Biochemist: The target is a DUF2249 domain-containing protein from Actinomycetota, possibly just one domain of it. Its site spans a helix, neighbouring strands and loops. The binder is a nanobody, and both chains are numbered sequentially.

Target: MNQPVEILPTAPQPAEPAGHACGCGGHDDADPVLDVRTIPHAIRHATVFGAFDAIAPGGSLVIVAPHAPRPLLAQLAERAPVDVEYLVEGPDAWHVRITRRTVD

Starting nanobody: QVQLQESGGGLVQAGGSLRLSCAASGSISNILNMGWYRQAPGKQRELVAAITSSGRAAYANSVKGRFTISRDNAANTVYLQMNSLKPEDTAVYYCNVYLLRSSPRDRDYWGQGTQVTVSS

Computed backbone of the complex, before any changes:
């Protein structure tokens, strides 16, 4: 019964059309975006896996890649069951939303 | 090009058990995730359970402790052992597989569904 944090205007955009129904702390309803095109090849996998592992179950991560990231998606799907949505299908940039299916 | 054959549904009394099976065949090379969804009349389809190729499973809260998902990778088959069934488990259960394809529009494949009815 603590504090009503009704006024937490950190998002100029409308909260979320259908975002997560949770009032998680640190507030930002947009899915995190990780643009792998800017990540040095030597650390790309570790960076992506770290971001993916940090997502709460039911949460999403958007990957931006220069090609359809099929090998990466296969590796992520082995780490946890996922739903995959292609937001932009190239040809120059691919935006793929990856949602960790609920685990609980 | 991918066929999913579900089996094992039926009518059972509350407290009973059923085991669902779903075998994938056709133009398949590597199935990453397999799972079960269900849809009761007038409700949205909801996840029941899903499992990775390495055996990591996820369950809906409403079935945790009662249902167990498993898979046989050599047979491209997923199973759902449903114990302690309740009337609210009554639904059409759909098999779902996720595999990568050259066409993003065909990432998920769905079975035609099998009816599970739990009488009180």
């Amino acid at each position: 019964m603590n504090q009503p944090v009704e006024i937490l205007p950190t998002a100029p955009q409308p909260a979320e059309p259908a975002g997560h129904a949770c009032g998680c702390g640190g507030h930002d309803d947009a899915d995190p975006v990780l643009d792998v095109r800017t990540i040095p090849h030597a650390i790309r996998h570790a960076t992506v896996f770290g971001a993916f592992d940090a997502i709460a179950p039911g949460g999403s991560l958007v990957i931006v890649a220069p090609h359809a990231p099929r090998p990466l998606l296969a590796q992520l799907a082995e780490r946890a069951p996922v739903d995959v949505e292609y937001l932009v299908e190239g040809p120059d940039a691919w935006h793929v939303r990856i949602t960790r299916r609920t685990v609980d | 090009q991918v066929q999913l054959q579900e089996s094992g549904g039926g009518l059972v009394q509350a407290g009973g058990s059923l085991r669902l099976s779903c075998a994938a065949s056709g133009s398949i090379s590597n199935i990453l995730n397999m799972g079960w969804y269900r849809q009761a009349p007038g409700k949205q389809r909801e996840l029941v359970a899903a499992i990775t190729s390495s055996g990591r499973a996820a369950y809906a809260n409403s079935v945790k402790g009662r249902f167990t998902i498993s898979r046989d990778n050599a047979a491209n088959t997923v199973y759902l052992q449903m114990n302690s069934l309740k009337p609210e488990d009554t639904a059409v259960y759909y098999c779902n597989v996720y595999l990568l394809r050259s066409s993003p529009r065909d990432r998920d494949y769905w079975g035609q569904g099998t009816q599970v009815t739990v009488s009180s």

Structural biologist: All structures and binding effects here are predicted, not measured. Initially, the binder's CDR1 and CDR2 lie along target residues A74 to V82, CDR3 reaches R70 and V84, and framework residues Y37 and L47 rest against the target's R101.

Biochemist: What happens with L32Y, T52D, Y98L and P104D together?

Structural biologist: Computed binding goes down sharply, and no reliable pose emerges. The binder's L32 lay against target A74 and A77, T52 against E78, A80 and P81, and Y98 against A77 and V84. Aspartate near E78 might be repelled, but no substitution is isolated.

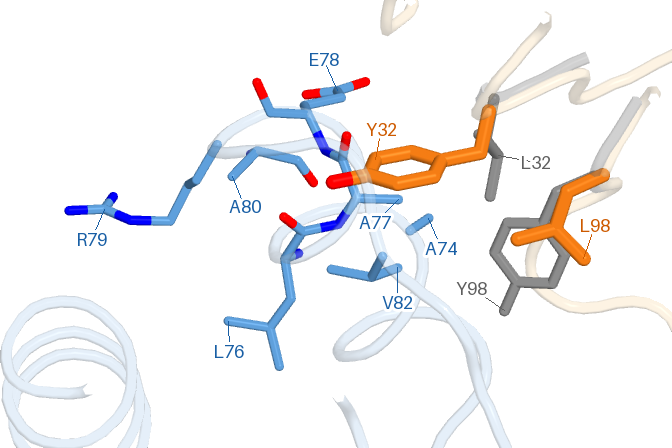
L32Y and Y98L overlaid on the earlier pose near target A74, A77 and V82, with old side chains gray, new ones orange and target residues blue. Here and below, any dashes link polar atoms that lie close in one sampled model; the description keeps to bonds found in a majority of the models.

Biochemist: And A58N, in CDR2?

Structural biologist: It is predicted to be very harmful, leaving the pose uncertain. The alanine only grazed target P81, T102 and V103, so its contacts don't explain this.

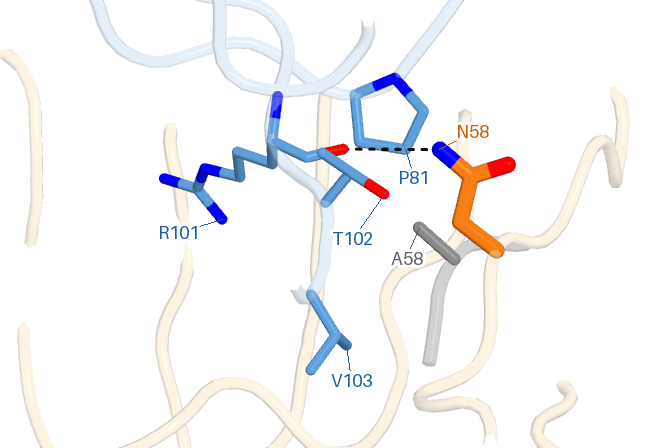
A58N beside target P81, T102 and V103.

Biochemist: What about S53I, S54A, Y98K and P104G?

Structural biologist: This variant is predicted to improve binding and becomes the baseline. The pose shifts. In CDR3, K98 trades tyrosine's packing on target A77 and V84 for a salt bridge with D83, despite the positive R101 nearby. G104 hydrogen-bonds through its backbone to target Y86 and E89, where proline, lacking an amide hydrogen, made little contact. In CDR2, A54 packs against target E78, while I53 has no consistent partner. The four share the credit.

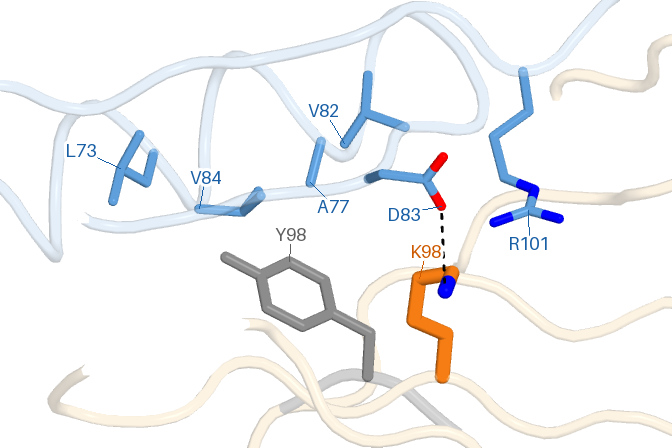
Y98K near target D83, V84 and R101.

Biochemist: How does D106E fare in CDR3?

Structural biologist: Computed binding drops steeply, with no dependable pose. The aspartate lay against target D83 and V84, hydrogen-bonding to V84's backbone. Glutamate keeps the charge, so its extra methylene may spoil that geometry.

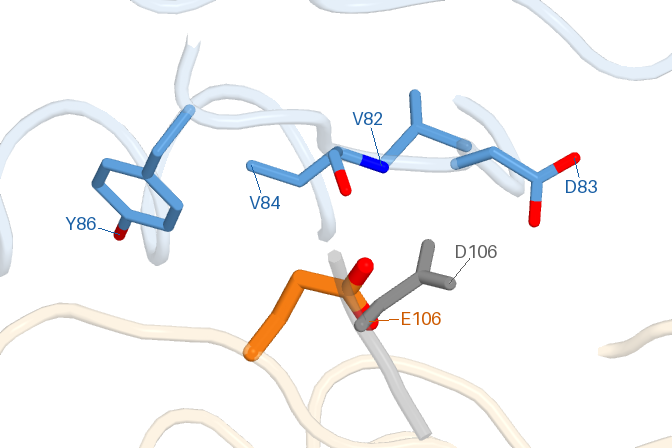
D106E beside target D83 and V84.

Biochemist: And L100R with G104S?

Structural biologist: The pair is predicted to impair binding severely, and the model cannot place the binder confidently. L100 sat on target L73 and V84, a hydrophobic patch unlikely to welcome a charge. Serine could also disturb G104's backbone bonds; either might be responsible.

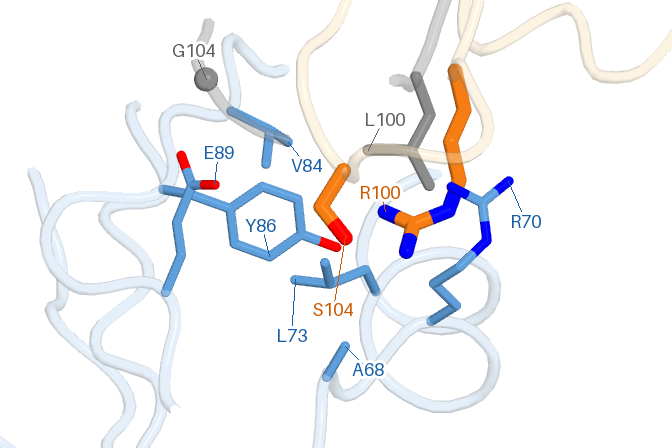
L100R and G104S overlaid on the earlier pose near target L73, V84, Y86 and E89.

Biochemist: What does T52Y do?

Structural biologist: It is predicted to be highly harmful, and no convincing pose remains. Threonine fitted against target E78, A80 and P81 and hydrogen-bonded to E78's backbone. A tyrosine ring is probably too large there.

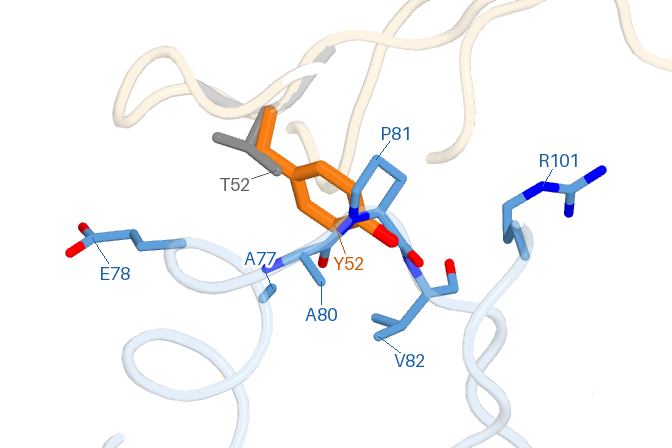
T52Y overlaid on the earlier pose near target E78, A80 and P81.

Biochemist: And R105G, in CDR3?

Structural biologist: Computed binding goes up, making this the baseline. The arginine formed a salt bridge with target E85 but sat near the target's positive R97; glycine merely brushes V84 and Y86. The binder's L100, R101 and S103 gain contacts with target Y86 or E89, although G104 loses its bond to Y86. Relieved repulsion or a freer loop may outweigh the lost salt bridge.

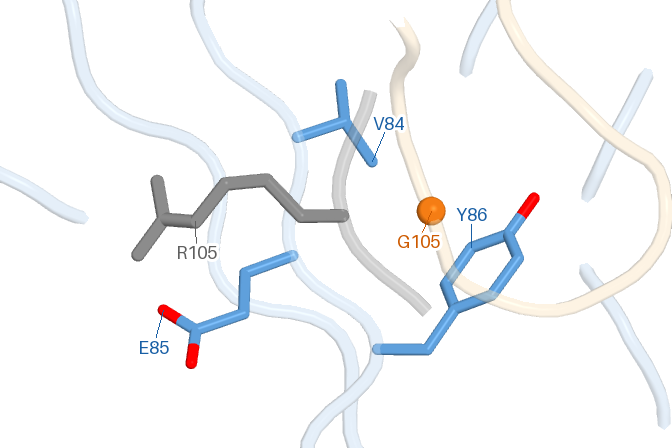
R105G beside target V84, E85 and Y86.

Biochemist: What comes of I51M, R101N, S102W and G104Y?

Structural biologist: Together they are predicted to impair binding greatly, with no trustworthy pose. The binder's I51 and S102 had little contact, while its R101 and G104 made backbone bonds to target R70, Y86 and E89. Two new aromatic rings might crowd CDR3, though the cause is unresolved.

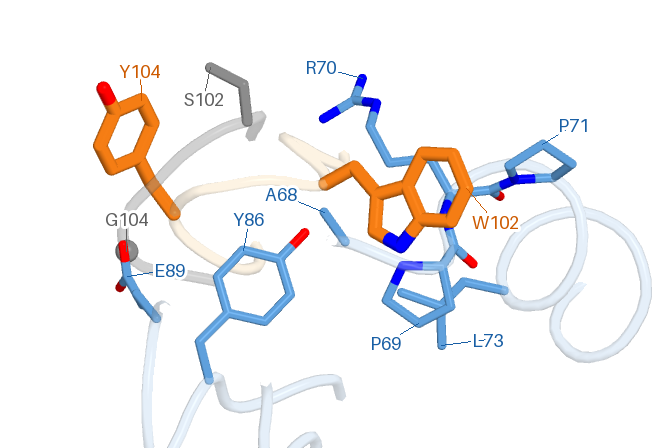
S102W and G104Y overlaid on the earlier pose near target R70, Y86 and E89.

Biochemist: And R56Y, K98R, R101G and D106S?

Structural biologist: Computed binding falls a long way, and the pose is undetermined. This variant alters the residues behind R56's packing on target R79, K98's salt bridge with D83 and D106's bonds to V84. No single substitution can be blamed.

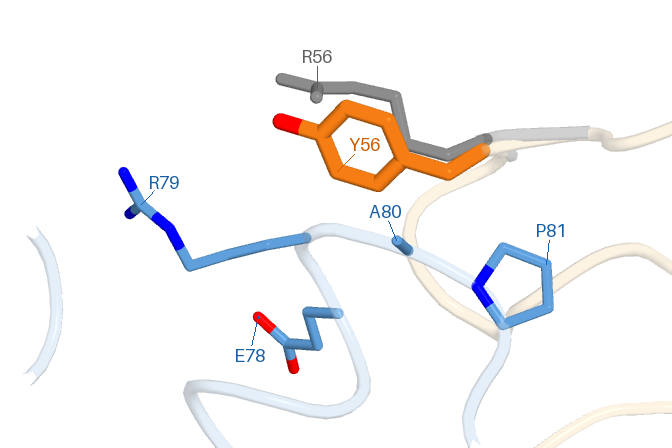
R56Y overlaid on the earlier pose near target E78, R79 and P81.

Biochemist: What about L32M, in CDR1?

Structural biologist: It is predicted to be harmful. Methionine keeps leucine's contact with target V84 and adds A77, while the binder's S103 loses its bond to target E89. Perhaps the more flexible side chain fits less well, but the contacts give no clear answer.

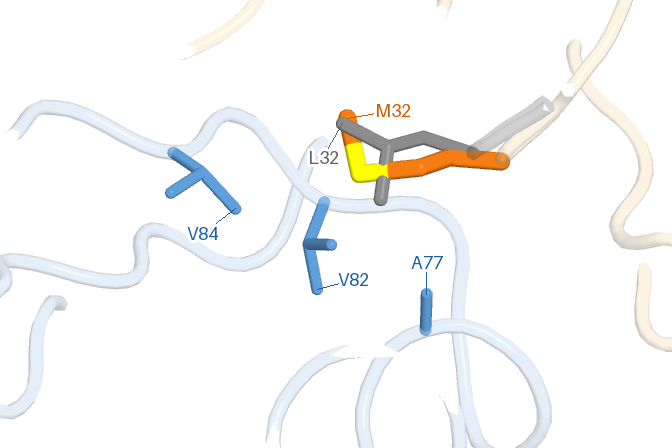
L32M near target A77, V82 and V84.

Biochemist: And A58E with R101G?

Structural biologist: This pair is predicted to be helpful and is carried forward. E58 keeps alanine's packing on target P81 and adds a salt bridge with the target's R100, an option asparagine lacked. The binder's G101 retains the backbone bonds to target R70 and Y86, so arginine's side chain seems dispensable. The salt bridge plausibly helps, but neither substitution is isolated.

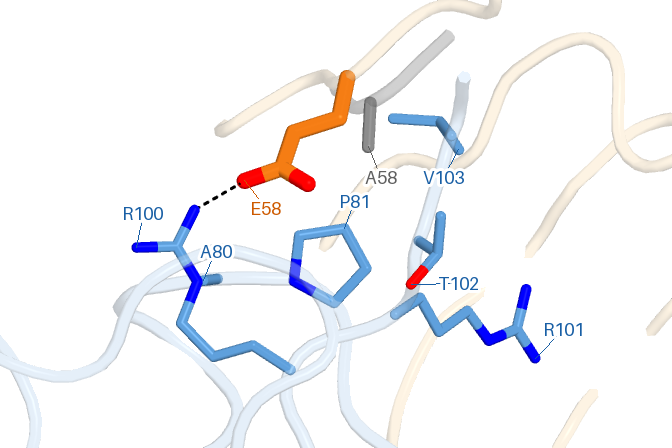
A58E near target P81 and R100.

Biochemist: How about L100S?

Structural biologist: Computed binding goes down heavily, without a credible pose. In the baseline, leucine nestles among target R70, L73, V84 and Y86. Small, polar serine would leave that largely hydrophobic surface uncovered.

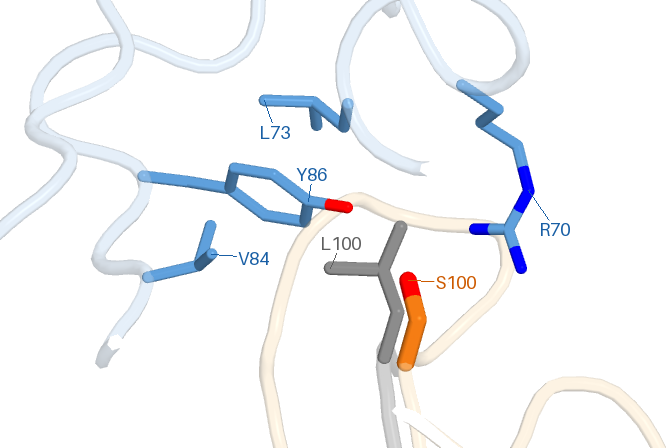
L100S overlaid on the earlier pose near target R70, L73, V84 and Y86.

Biochemist: And N30Q, in CDR1?

Structural biologist: It is predicted to be harmless but no real gain, so the baseline stays. Asparagine hardly reached target R70; the longer glutamine hydrogen-bonds to its side chain and backbone. Such bonds may simply replace bonds to water.

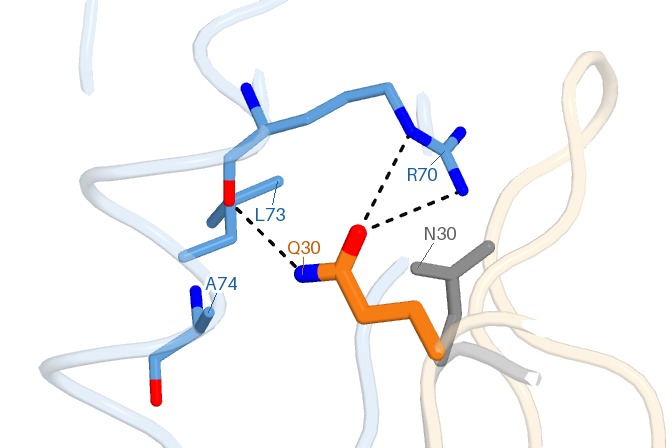
N30Q near target R70, L73 and A74.

Biochemist: What happens with L32Y and G104A?

Structural biologist: They are predicted to impair binding markedly, and no pose is convincing. L32 lay against target A77 and V84, while G104's backbone bonded to E89 and, once again, Y86. Tyrosine may be too bulky, or alanine may restrict the loop.

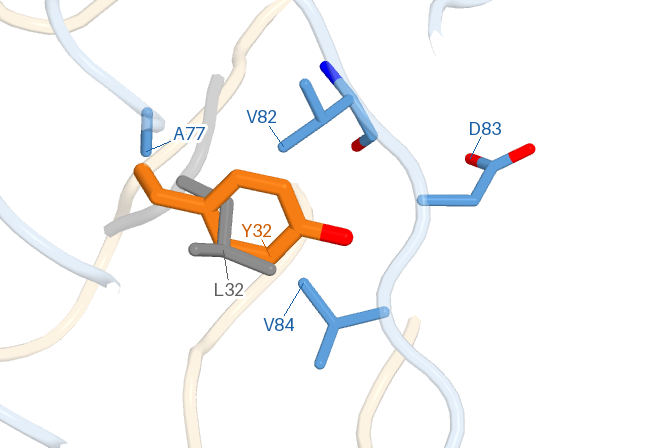
L32Y overlaid on the earlier pose near target A77 and V84.

Biochemist: And I53F with D106F?

Structural biologist: Computed binding goes down substantially, and the pose moves. F53 makes a backbone bond to target E78, where isoleucine packed. F106 covers target L73, A77 and V84 but loses aspartate's hydrogen bonds to V84. The binder's N33 and Y37 also lose their bonds to the target's R101. The added hydrophobic contact apparently cannot compensate.

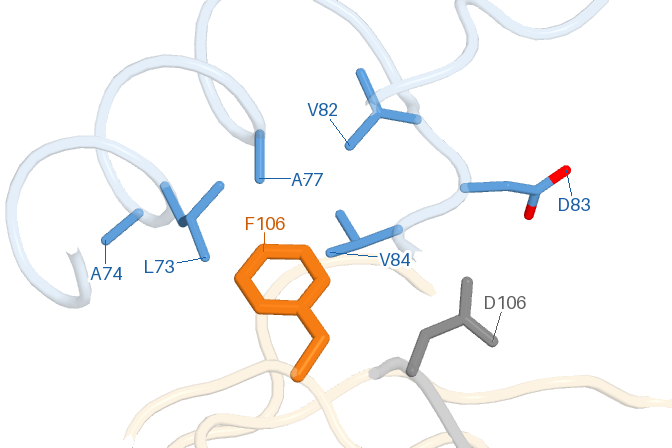
D106F near target L73, A77 and V84.

Biochemist: What about Y59F with N96A?

Structural biologist: The combination is predicted to be very harmful. Y59, in CDR2, only skimmed target V103, whereas N96, in CDR3, hydrogen-bonded to the target's R101. Neither replacement holds a contact, the pose shifts, and the binder's E58 loses its salt bridge. N96A is the likelier cause, though that is an inference.

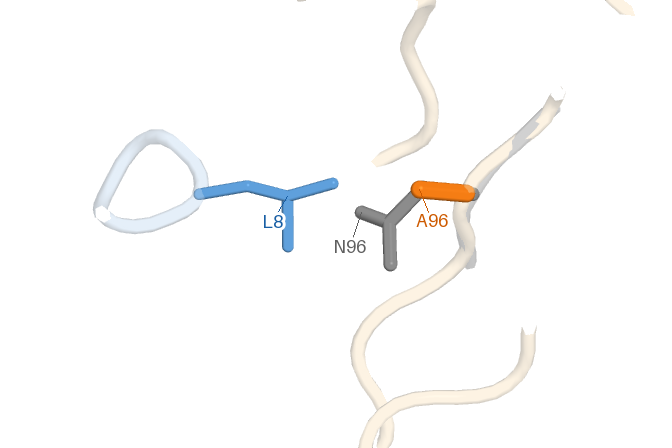
N96A, with the old binder overlaid on the new pose and target L8 shown.

Biochemist: And N33T with T52V?

Structural biologist: Computed binding declines steeply, leaving no secure pose. N33 hydrogen-bonded to the target's R101 and V82 backbone, and T52 to its E78 backbone. Threonine is shorter than asparagine, and valine lacks threonine's hydroxyl, so either could break these links.

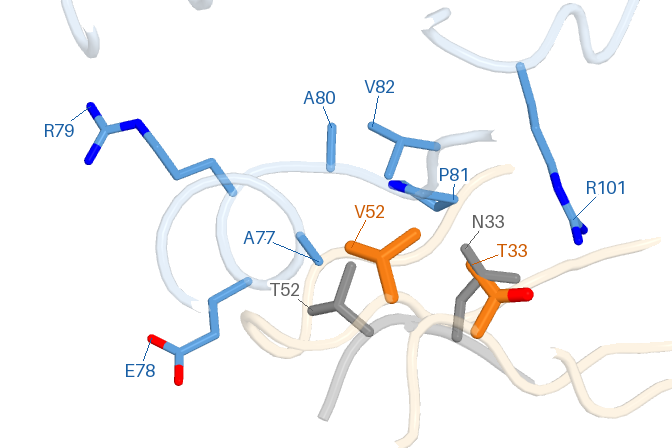
T52V and N33T overlaid on the earlier pose near target E78, V82 and R101.

Biochemist: Which design comes out best overall?

Structural biologist: The one carrying S53I, S54A, A58E, Y98K, R101G, P104G and R105G. It is predicted to bind far better than the starting nanobody, with a confidently modelled interface.

Final nanobody: QVQLQESGGGLVQAGGSLRLSCAASGSISNILNMGWYRQAPGKQRELVAAITIAGRAEYANSVKGRFTISRDNAANTVYLQMNSLKPEDTAVYYCNVKLLGSSGGDRDYWGQGTQVTVSS

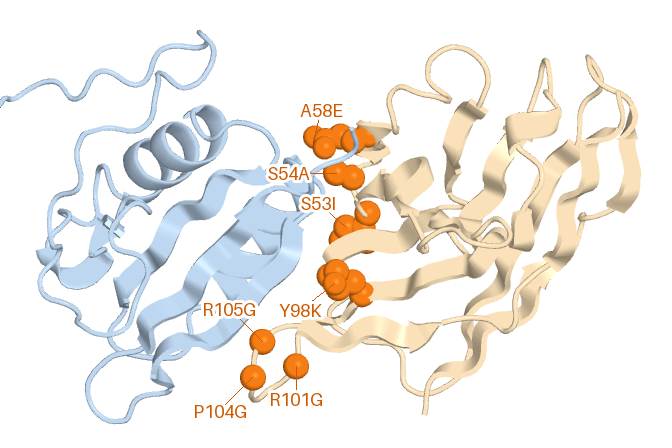
The final complex, with the target pale blue, the binder pale orange and side chains that differ from the start as orange spheres.

Biochemist: So what does this target want from a binder?

Structural biologist: The predictions favor a CDR3 that uses its backbone to bond with target R70, V84, Y86 and E89, with glycines at binder positions 101, 104 and 105 and aspartate at 106. They favor leucine at 100 on the hydrophobic patch of target L73, V84 and Y86, and leucine at 32 against A77 and V84.

Compact polar side chains suit the rest: the binder's T52 at the target's E78 backbone, and N33 and N96, joined by Y37, at the target's R101. Binder K98 and E58 complement target D83 and R100, although both arrived alongside other substitutions.

The predictions argue against bulk at binder position 52, a polar residue at 100 and lengthening D106. Replacing G104 also looks risky, though it was never changed alone. An extra hydrogen bond or salt bridge does not by itself ensure better predicted binding.